The target is an endonuclease domain-containing protein from Alphaproteobacteria, and the binder is a nanobody; both are numbered sequentially along the chains shown, so the nanobody numbers are not a standard antibody scheme.

Target sequence: MYEFAKAMRNDPTDAEYRLWYHLSNRQLLNHKFRRQHPIPPYIVDFCCIEKKIIIELDGGQHAEDGHAIYDKKRDEFLKNAGYDVIRFWNQEVMKNIDSVIETILYKLEHKY

Starting nanobody sequence, the first parent: EVQLVESGGGLVQAGGSLRLSCVASGIDIIDHLMAWYRQPPGNERDWVATIVGSPKFYADSVKGRFTVSRDNAKNTLYLQMNSLEPEDTATYYCWDVSNDIWGQGTLVTVSS

The predicted pose of the binder on its target:
Amino acid sequence: MYEFAKAMRNDPTDAEYRLWYHLSNRQLLNHKFRRQHPIPPYIVDFCCIEKKIIIELDGGQHAEDGHAIYDKKRDEFLKNAGYDVIRFWNQEVMKNIDSVIETILYKLEHKY
Amino acid sequence: EVQLVESGGGLVQAGGSLRLSCVASGIDIIDHLMAWYRQPPGNERDWVATIVGSPKFYADSVKGRFTVSRDNAKNTLYLQMNSLEPEDTATYYCWDVSNDIWGQGTLVTVSS
């Protein structure tokens, strides 16, 4: 069965795959995460709908140009829609996964 | 119990207009992130428009022709579709993105 989110993204990064390995199947406090979840007009890397938590992975340094403005508009939109956005560098996920998971668990426990 | 019900679809000639309604019951959609999607025959669902509070967002293919709006007193989401083209033929769905609840869809057929 072809999910809408999967149709929009065919080739996940290594960091996305590594983090998904830990988020999937309700492994973190029995909460369901979705990967490549539409919150249109955007698509977010990971989302826990019930807690309104978004996790975004950043593959590189953002330029201080149009990309920086785009990210700011996106973050304002998601925050105004009631979501908490947590960002990690891909390097953090690949090299420091335990700290990433700890941060996520803290957010899940303190988001009502 | 919680439902989104779309209506207003039908057959219309190219260049014509239709207004779709999405009435929510069992849930209050005030300040919810709401979206319209459409599914052309034999294809996947495509994003059309999003509304959250005051900001509105549109897919490039419908900008300038479609307008999304909300009547909080009637708990209803609208999609005004002008200058319709045969490519707009699809089943149109409303989606409460905040709660991940879909309506049943309403068919729009645009004849050339």

Every structure here is a computed model, and every verdict on binding is read from those models rather than measured at the bench.

## Trial 1: L33F + T50A + S98R

The triple change L33F + T50A + S98R is predicted to destabilize the complex severely, so the parent sequence stays. In the parent, L33 in CDR1 packs against the target's F77, T50 in CDR2 packs on P40 and hydrogen-bonds to its backbone through the side chain, and S98 in CDR3 only grazes I49, K52 and Y83. The variant's modelled pose is too uncertain to read new contacts. One likely contributor is T50A: alanine has no hydroxyl, so that side-chain hydrogen bond cannot form.

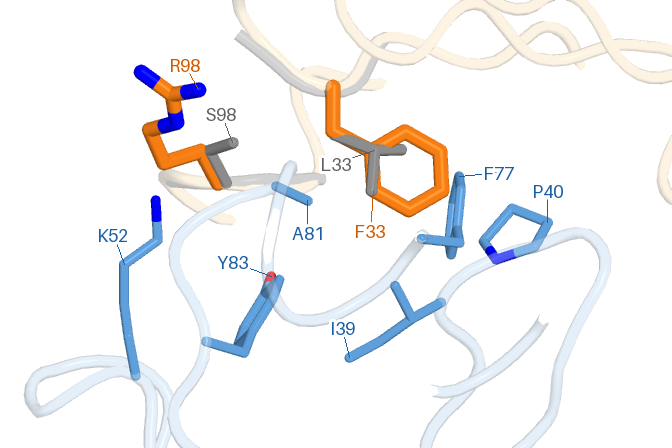
Changes L33F and S98R laid onto the parent's pose, with old side chains gray, new ones orange and target residues I39, P40, K52, F77, A81 and Y83 blue. Here and below, any dashes link polar atoms that lie close in one sampled model; only those that persist from model to model count as bonds in the text.

## Trial 2: L33F + F57P + V97I

With L33F + F57P + V97I, predicted affinity is far lower, and the parent sequence is kept. L33 and F57 (CDR2) both pack on the target's F77, with F57 also covering P41, while V97 in CDR3 sits against I39 and P40. No trustworthy placement emerges for the three replacements. Isoleucine is larger than valine, so crowding at position 97 may contribute, but the trial cannot separate the three changes.

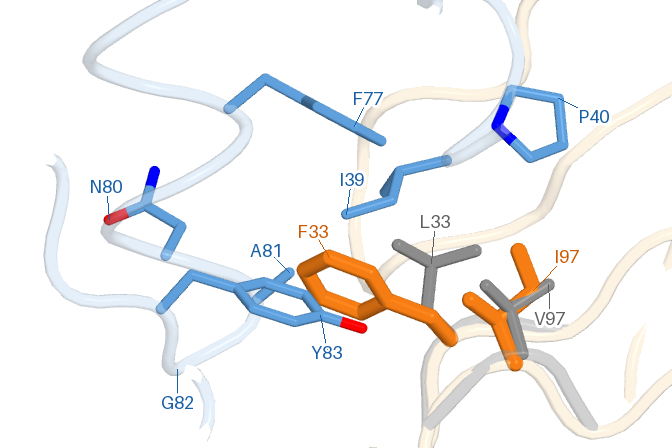
Changes V97I and L33F laid onto the parent's pose, near target residues I39, P40, F77, N80, A81, G82 and Y83.

## Trial 3: L33V + F57I + D100S

L33V + F57I + D100S outperforms the parent sequence in silico, and all three changes are carried forward. The nanobody shifts on the target. V33 gives up F77 for light contact with I39, P40 and Y83; I57 keeps P41 and F77 and adds Y42. In CDR3, D100 had a salt bridge with R34 and packed on I49, whereas S100 has no steady partner.

Elsewhere, P55 now packs on F77 and N80, but T50 loses its packing on P40 while keeping the hydrogen bond, W95 loses H37 and V97 loses I39. K63 also comes near the target's K73, a pairing of like charges. The new nonpolar packing may outweigh the lost salt bridge, though no single change can be credited.

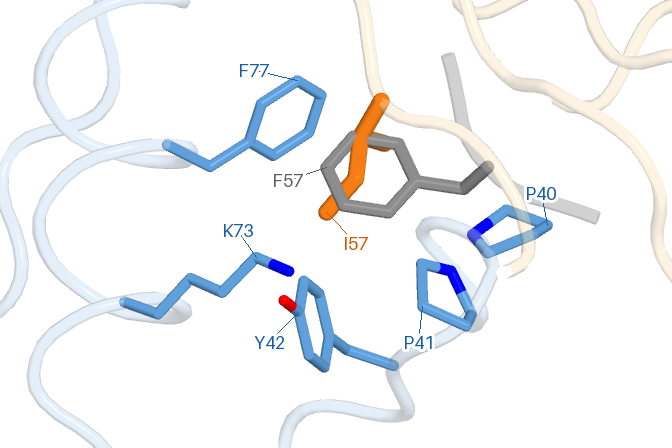
Change F57I beside target residues P40, P41, Y42, K73 and F77.

## Trial 4: T50G + P55S + V97I

Computed binding goes down sharply for T50G + P55S + V97I, which leaves the parent sequence in place. T50 supplies the hydrogen bond to the backbone of P40, P55 in CDR2 packs on F77 and N80, and V97 rests on P38 and P40. Where the new residues would settle is unclear from the model. Glycine has no side chain at all, so the loss of T50's hydrogen bond is a plausible part of the drop.

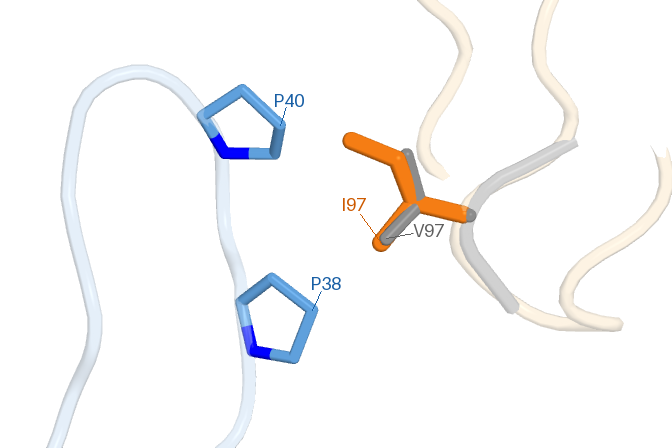
Change V97I laid onto the parent's pose, with target residues P38 and P40.

## Trial 5: V33I + A35P + I57L

V33I + A35P + I57L underperforms the parent sequence in silico and is not adopted. Yet contacts mostly grow: I33 packs firmly on I39, and P35, also in CDR1, packs on P40 where A35 only brushed it. The backbone of S98 gains a hydrogen bond to R34. L57 holds Y42 and F77 but lets go of P41. These contacts do not explain the result; proline's restriction of the backbone at position 35 is one possible cost.

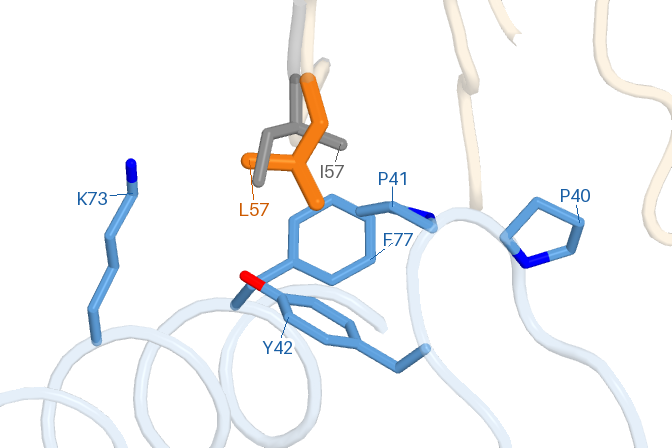
Change I57L beside target residues P40, P41, Y42, K73 and F77.

## Trial 6: V33Y + T50I + K56P

V33Y + T50I + K56P is expected to hurt binding badly, and the parent sequence carries on. Before the change, V33 lightly touches I39, P40 and Y83, T50 hydrogen-bonds to P40's backbone, and K56 in CDR2 skims F77. Afterward the modelled interface is not dependable enough to interpret. Isoleucine is bulkier than threonine and cannot replace its hydroxyl, so T50I may well be costly here.

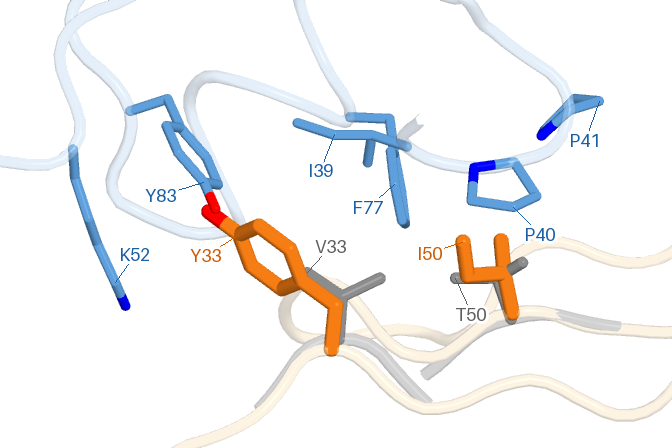
Changes V33Y and T50I laid onto the parent's pose, near target residues I39, P40, P41, K52, F77 and Y83.

## Trial 7: A35V + P55L + K56R

For A35V + P55L + K56R, predicted affinity falls a long way, so nothing is carried forward. A35 is a small residue lightly touching P40, P55 packs on F77 and N80, and K56 just reaches F77. The model gives no reliable position for their replacements. K56R preserves the positive charge, so charge loss cannot be the cause; the extra bulk of valine beside P40 might be.

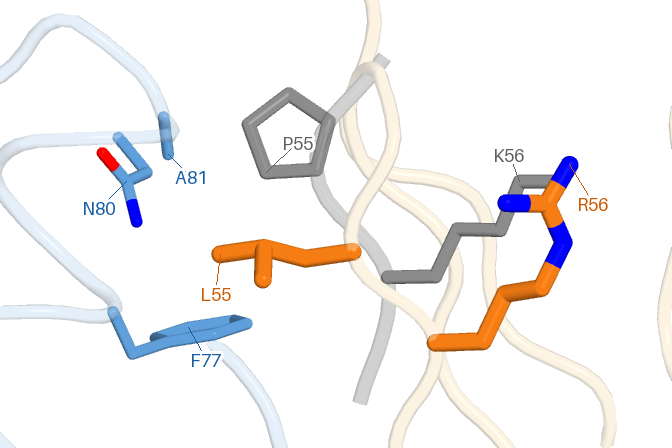
Changes P55L and K56R near target residues F77, N80 and A81.

## Trial 8: V33S + T50V + P55W

V33S + T50V + P55W is predicted to destabilize the complex by a wide margin, and the parent sequence remains. V33's light contacts with I39, P40 and Y83, T50's hydrogen bond to P40 and P55's packing on F77 and N80 are all put at risk, with no confident replacement arrangement to inspect. The T50V change is instructive: valine closely matches threonine in size but has no hydroxyl, so the lost hydrogen bond is a reasonable suspect.

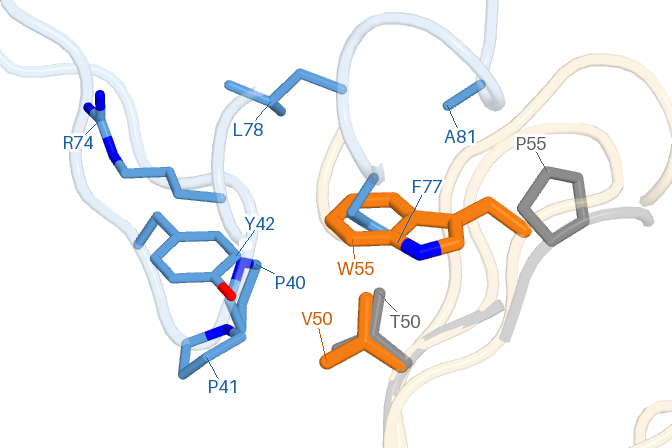
Changes P55W and T50V laid onto the parent's pose, near target residues P40, P41, Y42, R74, F77, L78 and A81.

## Trial 9: I29N + V52A + I57L

I29N + V52A + I57L is predicted to stabilize the complex relative to the parent sequence, and it becomes the new parent. Position 29 in CDR1 has no steady target contact before or after. In CDR2, A52 retains F77 but loses A81, and L57 retains Y42 and F77 but loses P41. Meanwhile, the unchanged V33 now packs on I39.

The smaller alanine may let the surrounding residues settle better, though that is only an inference. I57L also appeared in the weaker trial 5 combination, so its effect cannot be judged apart from its companions.

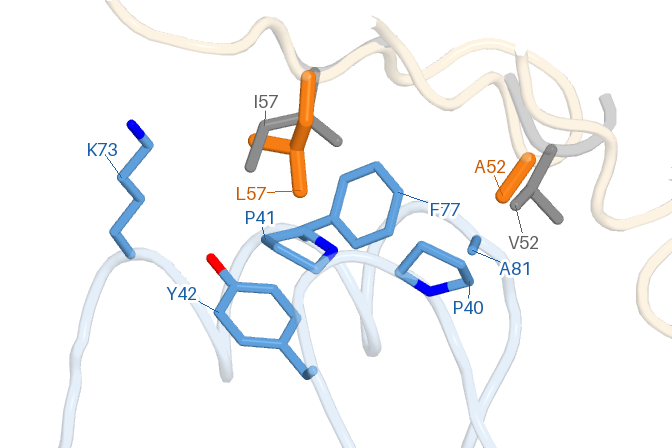
Changes I57L and V52A beside target residues P40, P41, Y42, K73, F77 and A81.

## Trial 10: K56M + L57E + V97T

Computed binding goes down with K56M + L57E + V97T, and the parent sequence is retained. M56 grazes F77 just as K56 did. E57 packs on P41 and F77, giving up Y42, while T97 has only loose contacts with R34, H37, P38, P40 and I49 in place of V97's firm packing on P38 and P40. A charged glutamate against largely nonpolar surroundings is a likely penalty.

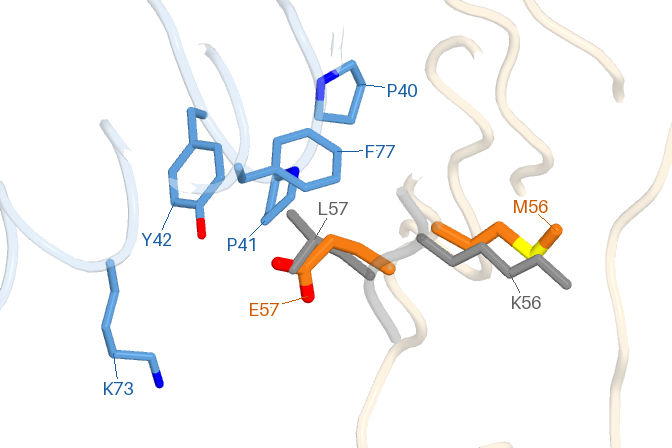
Changes L57E and K56M beside target residues P40, P41, Y42, K73 and F77.

## Trial 11: V33L + L57I + S98G

V33L + L57I + S98G is expected to hurt binding, so the parent sequence stands. Two of these changes restore residues seen earlier. L33 still packs on I39, I57 keeps Y42 and F77 and regains P41, and G98 touches R34 and I49 as lightly as S98 did. The visible loss is indirect: A52 no longer packs on F77. That lost nonpolar contact may matter, but the contacts offer no fuller explanation.

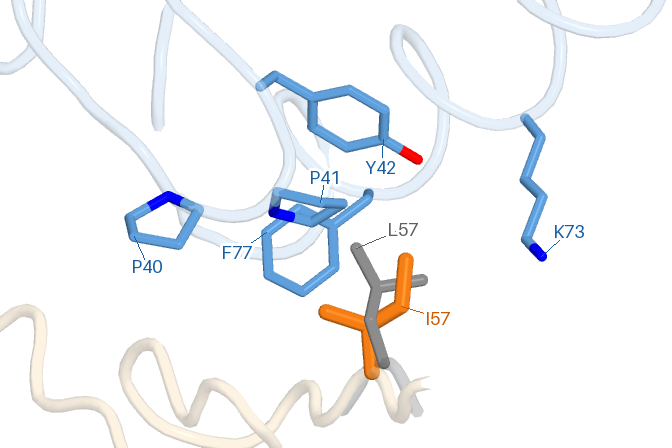
Change L57I beside target residues P40, P41, Y42, K73 and F77.

## Trial 12: L57N + V97T + S98R

L57N + V97T + S98R underperforms in silico by a large margin, and the parent sequence is unchanged. L57 packs on Y42 and F77, V97 on P38 and P40, and S98 lightly meets R34 and I49. The new contacts cannot be trusted. Asparagine's polar amide is a poor substitute for leucine against F77, which may account for some of the loss.

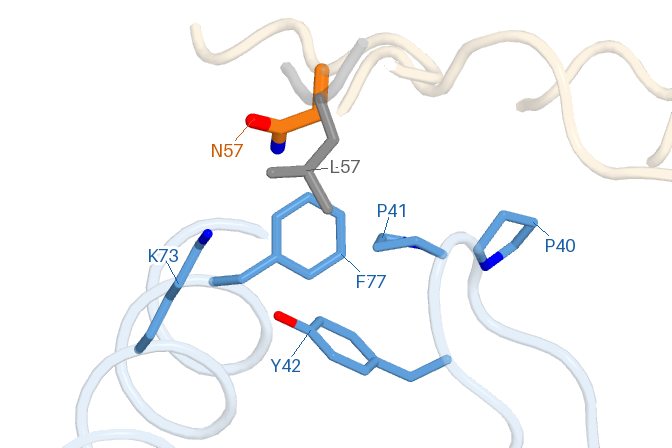
Change L57N beside target residues P40, P41, Y42, K73 and F77.

## Trial 13: P55S + L57E + S98F

Predicted affinity is much lower for P55S + L57E + S98F, which is set aside. P55 packs on F77, N80 and A81 in the parent; S55 keeps only F77. E57 exchanges Y42 for P41 while staying on F77, and F98 gains packing on I49. A52 picks up A81, but V97 loses P38. The gains evidently do not compensate in the model, perhaps because serine offers less nonpolar surface than proline.

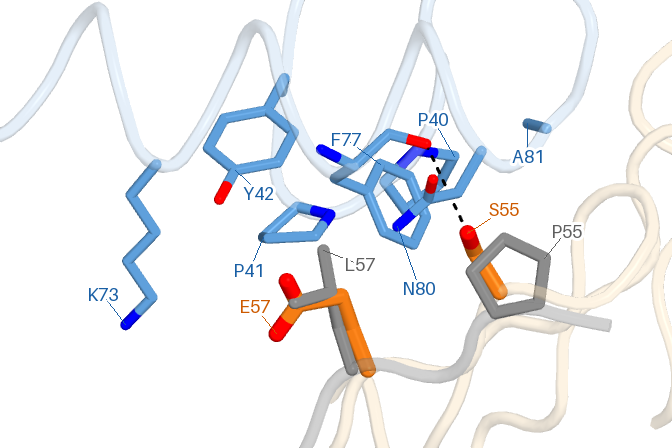
Changes L57E and P55S beside target residues P40, P41, Y42, K73, F77, N80 and A81.

## Trial 14: A35I + L57F + V97I

A35I + L57F + V97I is predicted to weaken the complex greatly, leaving the parent sequence as it was. A35 brushes P40, L57 packs on Y42 and F77, and V97 packs on P38 and P40. No settled pose shows what the new side chains do. Both isoleucines are larger than the residues they replace, so overcrowding around P40 is a plausible reason.

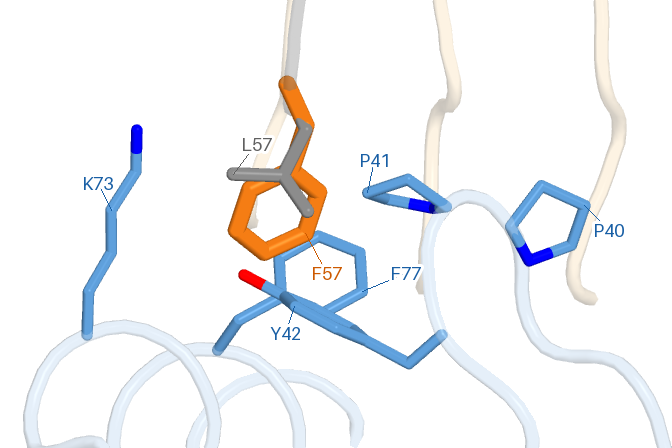
Change L57F laid onto the parent's pose, with target residues P40, P41, Y42, K73 and F77.

## Trial 15: K56R + V97L + S98W

K56R + V97L + S98W lowers computed binding, and the parent sequence is kept. R56 still only skims F77. L97 trades P38 and P40 for H37, I39 and I49, while W98 packs on I49 and E50 and its backbone hydrogen-bonds to R34. Elsewhere, D31 forms a salt bridge with K52, A35 packs on P40, and L57 adds P41. So many gains beside a poorer prediction leave the outcome unexplained by contacts.

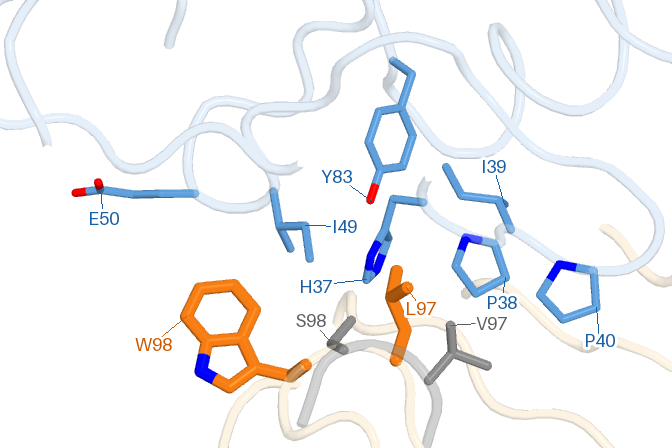
Changes V97L and S98W near target residues H37, P38, I39, P40, I49, E50 and Y83.

## Trial 16: A52Y + P55I + L57M

A52Y + P55I + L57M is expected to hurt binding strongly and is not carried forward. All three parent residues lie in CDR2 and meet F77; P55 also packs on N80 and A81, and L57 on Y42. The replacements have no dependable modelled contacts. Tyrosine is far larger than alanine, so a clash at position 52 is possible, though the other two changes could also contribute.

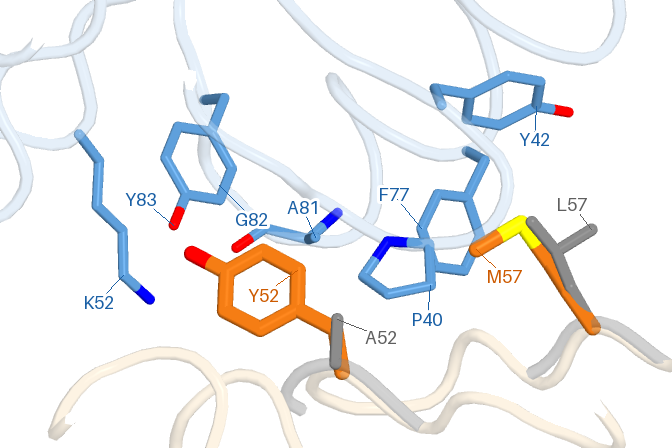
Changes A52Y and L57M laid onto the parent's pose, near target residues P40, Y42, K52, F77, A81, G82 and Y83.

## What this target wants from a binder

The overall best is the design from trial 9, whose predicted affinity is far higher than the starting design's, with moderate confidence in its modelled interface.

Final nanobody sequence: EVQLVESGGGLVQAGGSLRLSCVASGIDNIDHVMAWYRQPPGNERDWVATIAGSPKLYADSVKGRFTVSRDNAKNTLYLQMNSLEPEDTATYYCWDVSNSIWGQGTLVTVSS

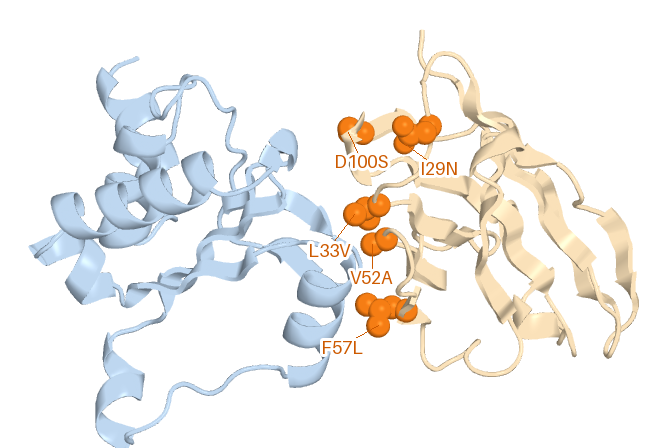
The whole final complex, with the target pale blue, the nanobody pale orange and side chains that differ from the start shown as orange spheres.

The predictions favor a compact, largely nonpolar nanobody surface against the target's F77 and its P38–P41 stretch. In CDR2, they favor keeping T50: alanine, glycine, isoleucine and valine all remove its hydroxyl, and every combination containing one falls far behind. P55 also looks worth keeping, since serine, leucine, tryptophan and isoleucine appear only in strongly disfavored sets. At position 57, isoleucine and leucine occur in the improved designs; glutamate, asparagine and proline occur only in losing ones. Phenylalanine and methionine also lose in later combinations, so being nonpolar is not enough. Small alanine at 52 is favored over tyrosine.

In CDR1, valine at 33 is the best-supported choice, and A35 is best left small. In CDR3, V97 is favored over isoleucine, leucine and threonine, while S98 has no replacement that helps. W95, Y37 and W47 supply packing on the prolines, but were never varied. The salt bridge from D100 to R34 appears dispensable in the improved combination, not proven unhelpful. K63 near the target's K73 remains an untested liability. Because changes always came in threes, these are preferences to test singly, not settled rules.